Client: What are the two proteins, and how does the starting design sit?

Consultant: The target is a JAB domain-containing protein from Burkholderiales: MKSLEFGVGLWSALMGDLHHRGQGRRESGAFLLGRVTDTAKVVYDWLTYDELDPQSLKYPIVRLDSSAFAHLWEGCATRQLEVVADIHTHPHGPAQSRSDRAYPMIALTGHIALIAPNFARGPVMPKDISFNVYQGEGRWHSYYRSDAAALIKIL

The starting design is an 85-residue minibinder: MSDLERLKKESENILKEIKKFLKKAESDSEELEKLKKDYKELKKKFKESLGDPKSLRKVKNKLLELYFRKIQYKLEEEEKEEEER

Predicted complex (target, then binder):
Amino acid sequence: MKSLEFGVGLWSALMGDLHHRGQGRRESGAFLLGRVTDTAKVVYDWLTYDELDPQSLKYPIVRLDSSAFAHLWEGCATRQLEVVADIHTHPHGPAQSRSDRAYPMIALTGHIALIAPNFARGPVMPKDISFNVYQGEGRWHSYYRSDAAALIKIL
Amino acid sequence: MSDLERLKKESENILKEIKKFLKKAESDSEELEKLKKDYKELKKKFKESLGDPKSLRKVKNKLLELYFRKIQYKLEEEEKEEEER
């Protein structure tokens, strides 16, 4: 299982961006873009769901069409990065809902889905996040508190 | 694990999950038939791309997109059922 790594300042910038886009009253989210090494997924950038599709945050569940995916893949190609994780916010606690578990944004075994509590209202620390690793077929391994913090490295 | 090996394994896993969905699907809707056709085409492209990481990455990305279309198909079916009530 690979840790998720953020360079200096990127974690705070991500949380701030997610909170700003949610306006403190709605869920927001992003694909995290990076590179995969033998031991880690290293995040270098992100593309928010509302950047990919301005209408994506109008629904209880994120909706993206083929145009939005085309923008995502173009964004990856231009940056020479790939999707290494996703993140979204919840109004309160960081646990996956039934819908989150049933409908992964990226259906790859080993894919990391993070959930930030409190609409990402700062400060949000790695121990506050749920770290969810997809196992296929709707199954997940979920990590919280100190276990989640051990899997998120801020350099 | 090499980038090529990782991409192969990832693509195979997505193909398995889409196949399982399509085997269980009982509807004869045009959307489901399009999903089936796209699955078959991507499976063929996957086999053709096994030696080239750039091609295989493109196939993996399309498989991820196809998986998401499967989710949207299910969500749209749920919305139609709610409206009919």

All structures and binding outcomes here are computed predictions, not assay measurements. The binder's first helix runs past target V36, L108 and Y134 to E137. Its third lies along target W73, F69 and the loop from Y103 to L108.

Client: Is the E10I, Q72M mutant predicted to be affinity-enhancing, affinity-reducing or neutral?

Consultant: Strongly affinity-reducing, in the prediction. Binder E10 rests on target L108, while Q72 grazes target L64 and D65. Both become nonpolar, and no reliable pose emerges, so neither substitution can be singled out.

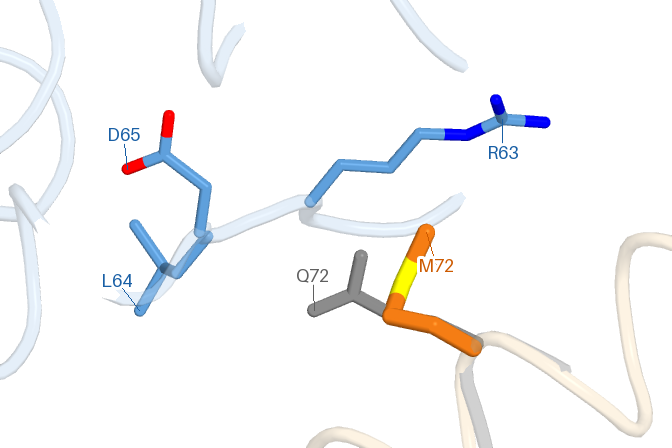
Q72M overlaid on the earlier pose near target R63, L64 and D65, with the old side chain gray, the new one orange and target residues blue. Dashes in these pictures mark polar contacts in a single prediction; the description keeps to bonds found in a majority of the models.

Client: Does E76R weaken or strengthen predicted binding?

Consultant: It strengthens predicted binding and becomes the current lead. Neither side chain holds a steady target contact from this third-helix position. The charge reversal may act indirectly, but the contacts don't explain the gain.

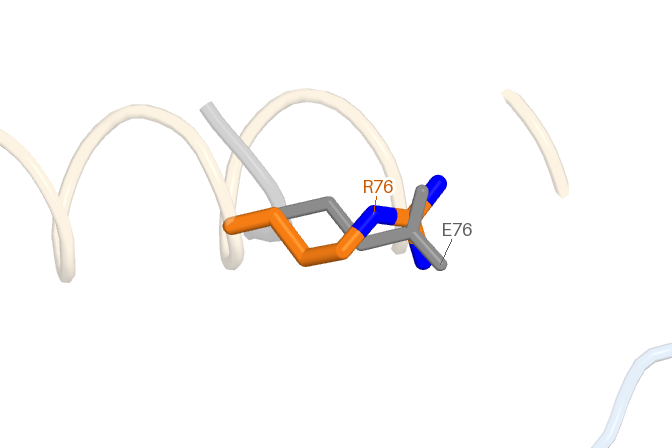
E76R, with no target residue near enough to draw.

Client: Up, down or flat for E78V?

Consultant: Predicted binding goes down. Binder E78 hydrogen-bonds to target Y103, whereas valine, short and nonpolar, makes no lasting contact. That lost bond probably matters.

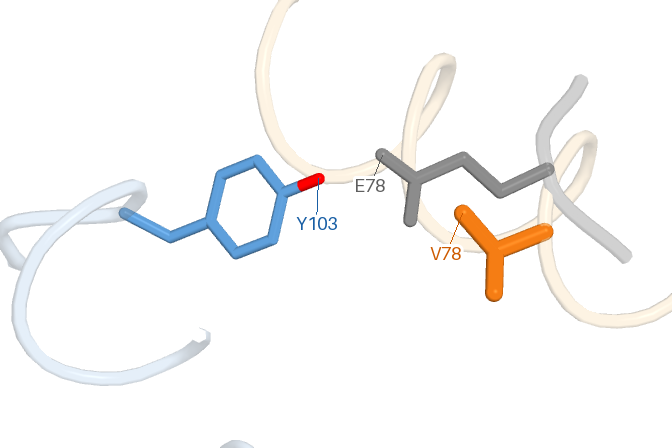
E78V beside target Y103.

Client: How would you classify K60W with F68R?

Consultant: As strongly affinity-reducing in the prediction, with no dependable pose. Binder K60 only brushes target L108, but F68 nestles among target L64, F69 and M105. Putting a charge in that oily pocket is a plausible cause, though the bulky tryptophan could contribute.

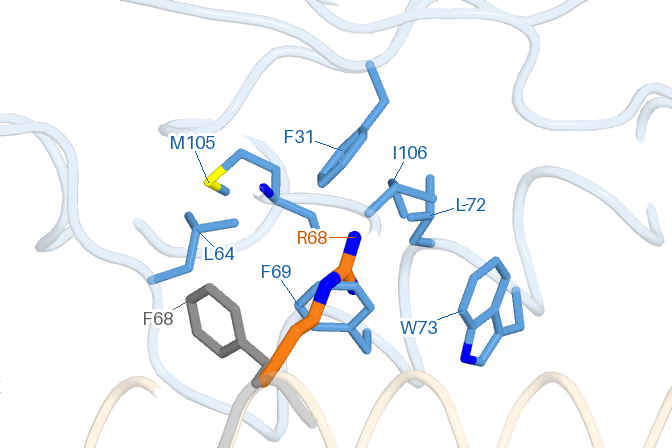
F68R overlaid on the earlier pose, among target L64, F69, W73, M105 and I106.

Client: Does E79Q weaken or strengthen binding?

Consultant: It is predicted to weaken it. Binder E79 forms a salt bridge with target R63. Glutamine is similar in size but makes no steady contact, suggesting that the charge is what counts.

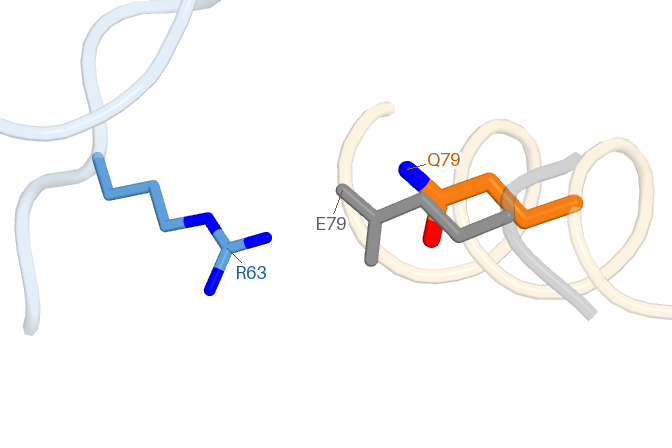
E79Q near target R63.

Client: Which way does L75Y move binding?

Consultant: Up, by prediction, making it the current lead. Leucine touches only target Y103, while the larger tyrosine also reaches target P60 and I61. That broader packing may help, although other contacts change too: binder R57 regains a salt bridge to target E82, and binder E17 loses its hydrogen bond to target Y134.

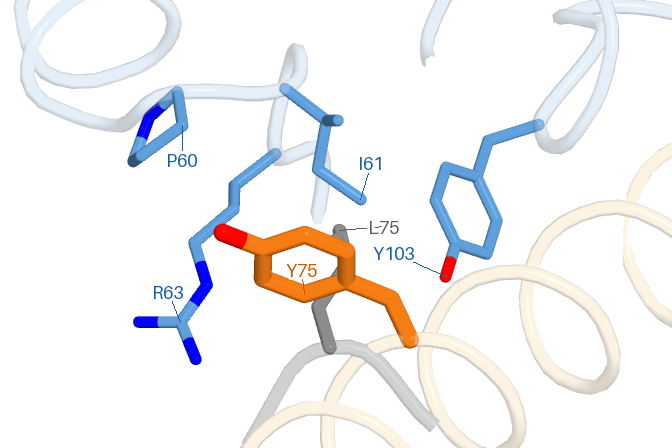
L75Y with target P60, I61, R63 and Y103.

Client: Where do you class R6N with F68Y?

Consultant: As strongly affinity-reducing in the model. In the first helix, asparagine gives up R6's packing against target V36 and its salt bridge to target E82. Tyrosine stays in the F68 pocket and hydrogen-bonds to the backbone of target V62 and L64, but the pose shifts and binder K60 also loses target E82. Either substitution could be responsible, and new hydrogen bonds evidently don't guarantee a gain.

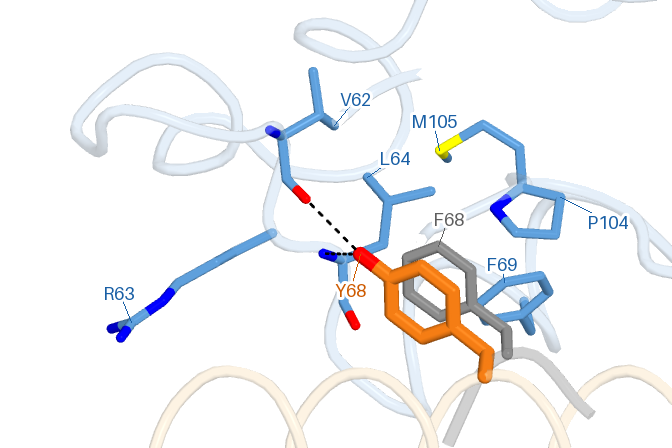
F68Y among target V62, R63, L64, F69, P104 and M105.

Client: Do E65T and K70I together weaken or strengthen binding?

Consultant: They strengthen predicted binding, and this becomes the current lead. Like the glutamate, threonine leans on target F69 and hydrogen-bonds to target W73. Binder position 70 has no steady contact either way. Binder N61 gains a backbone hydrogen bond to target W73. An uncharged side chain may suit this aromatic patch better, but the credit belongs to the pair.

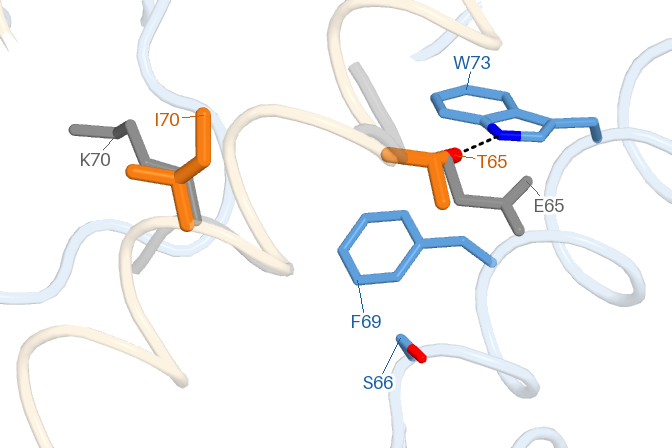
E65T and K70I, with target S66, F69 and W73.

Client: Up, down or flat for N61D with L64S?

Consultant: Far down, in the prediction. Aspartate keeps binder N61's contacts with target W73. Binder L64 spans target W73 and I106, but the small, polar serine reaches only W73. Lost hydrophobic packing is a likely cause, though the added charge may also hurt.

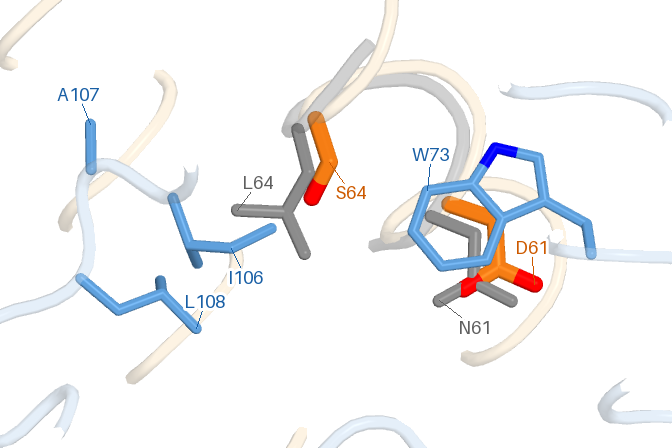
L64S and N61D beside target W73, I106, A107 and L108.

Client: What class does N61K with Q72W fall into?

Consultant: Strongly affinity-reducing, as modelled. Binder N61 lies against target W73, and Q72 skims target L64. With lysine and tryptophan there, no trustworthy pose forms, so the contacts can't say whether charge or bulk is to blame.

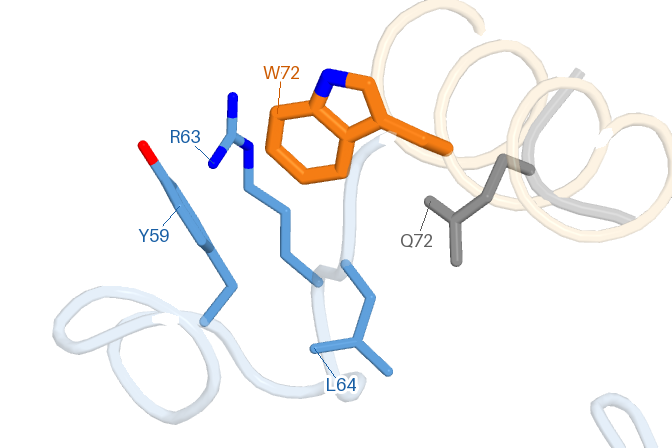
Q72W near target Y59, R63 and L64.

Client: Does L64F with Y67E weaken or strengthen binding?

Consultant: Neither; predicted binding is steady, and the current lead stays. Phenylalanine keeps the leucine's contacts with target W73 and I106 and adds L108. Glutamate, like the tyrosine, touches target A107, and also hydrogen-bonds to its backbone. The extra contacts bring no net benefit.

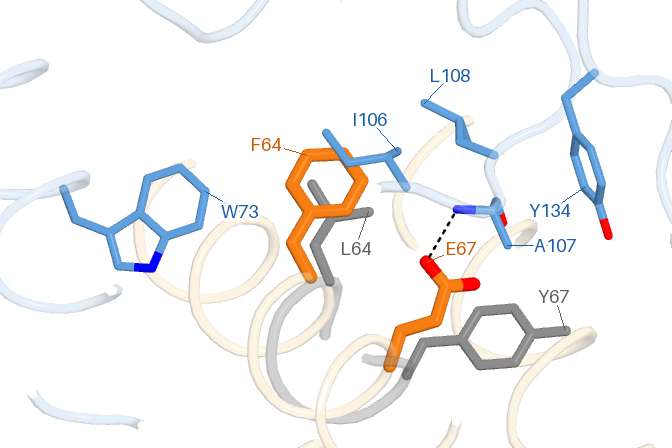
L64F and Y67E with target W73, I106, A107, L108 and Y134.

Client: Which way for Y67S with Y75E?

Consultant: Predicted binding goes up, so this is now the current lead. Serine only grazes target A107, where the tyrosine lay against it. Binder Y75 by now touches just target Y103, and glutamate does the same. The contacts don't explain the gain, but neither ring seems essential.

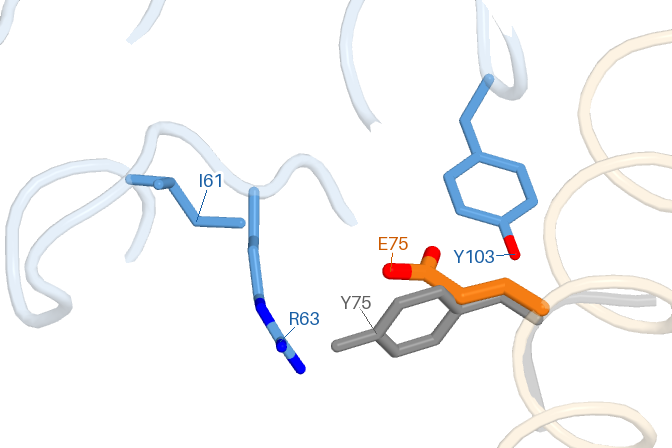
Y75E near target I61, R63 and Y103.

Client: How do you classify M1K with K74F?

Consultant: Predicted neutral, and not carried forward. Binder M1, in the terminal loop, brushes target D38, and lysine there holds no contact. Binder position 74 trades a glancing touch on target A102 for one on Y103. Both seem peripheral.

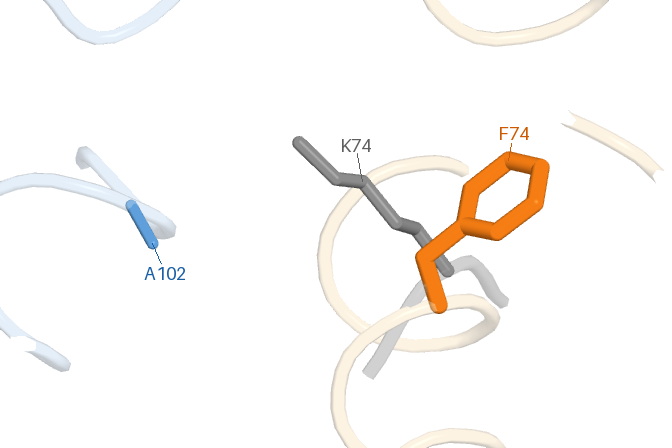
K74F near target A102.

Client: Does L64F with E78K weaken or strengthen binding?

Consultant: It weakens predicted binding. Phenylalanine again adds target L108, while lysine loses E78's hydrogen bond and most of its packing with target Y103. Since L64F appears in a neutral pair and E78V alone is unfavorable, E78K is the likelier cause.

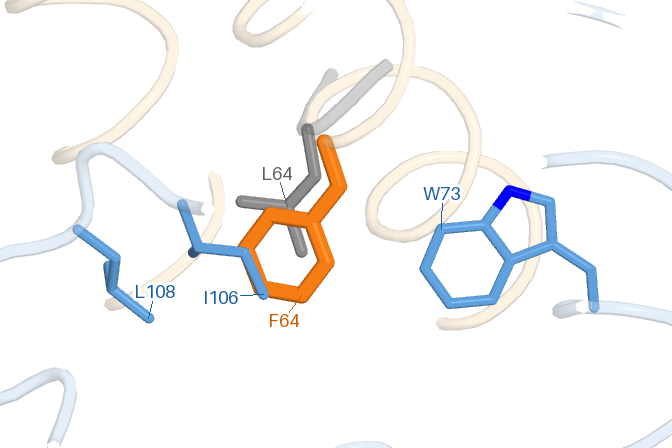
L64F among target W73, I106 and L108.

Client: Up, down or flat for K20L with N61Q?

Consultant: Flat, by prediction, so the current lead stands. Leucine replaces binder K20's salt bridge to target E137 with simple packing, and glutamine preserves N61's contacts with target W73. That salt bridge may be dispensable.

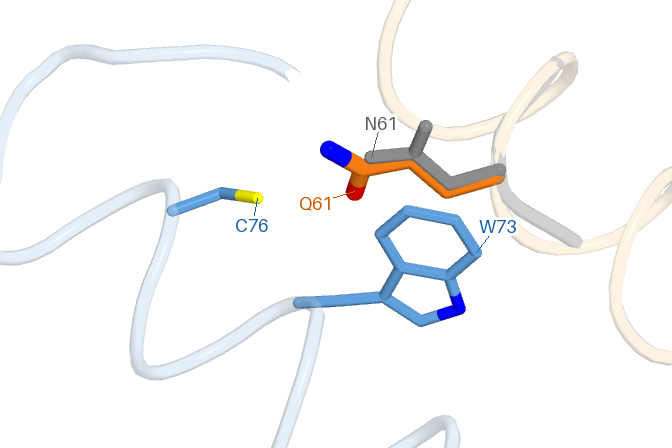
N61Q beside target W73 and C76.

Client: And the class for N61W with R69N?

Consultant: Neutral in the model, so it isn't kept. Tryptophan retains the contacts with target W73 and extends to target C76 and A77. Asparagine hydrogen-bonds to target S66, which the arginine rests against. Binder position 61 apparently has room for bulk, perhaps because its hydrogen bond uses the backbone.

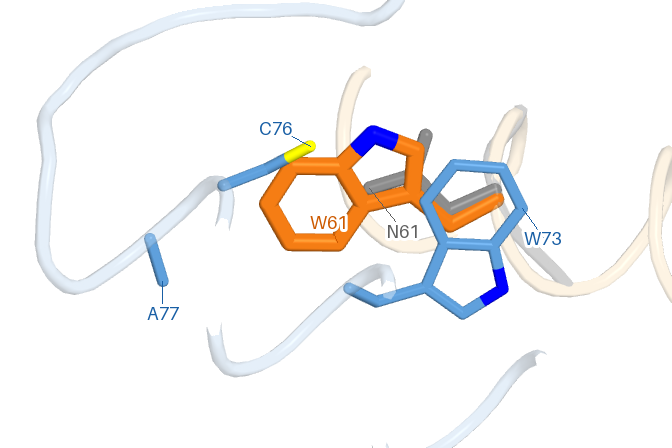
N61W with target W73, C76 and A77.

Client: Which design comes out best overall?

Consultant: The Y67S, Y75E mutant, which carries E65T, Y67S, K70I, L75E and E76R relative to the start. It is predicted to bind far better than the starting design, with a confidently modelled interface.

Its sequence is: MSDLERLKKESENILKEIKKFLKKAESDSEELEKLKKDYKELKKKFKESLGDPKSLRKVKNKLLTLSFRIIQYKEREEEKEEEER

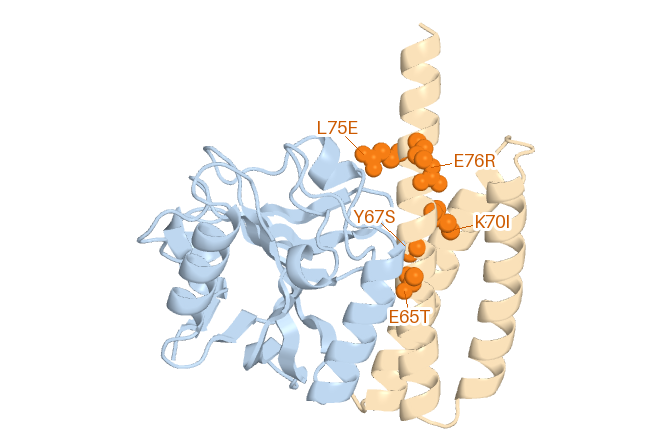
The final complex, with the target pale blue, the binder pale orange and side chains that differ from the start as orange spheres.

Client: So what does this target want from a binder?

Consultant: The predictions favor a hydrophobic center on the third helix: binder F68 against target L64, F69 and M105, and a sizeable nonpolar residue at binder position 64 against target W73 and I106. Beside them, they favor T65 and an uncharged residue at binder position 61, both facing target W73. Much of this evidence comes from paired substitutions, so individual roles are inferred.

Around that center, they favor glutamate at binder position 78 for target Y103, and at 79, although its salt bridge to target R63 is absent from the final model. That model also has binder R6, R57 and K60 pairing with target E82, Q72 hydrogen-bonding to the backbone of target L64, and E10, I14 and E17 holding the first helix against target L108 and Y134. Binder positions 1, 20, 67, 69, 74 and 75 look more forgiving.

The predictions argue against replacing E78 or E79. They also counsel caution with charge or a hydroxyl at binder position 68, a small polar residue at 64, charge at 61, large nonpolar groups at 72, and the loss of R6, since each appears only in pairs with much weaker predicted binding.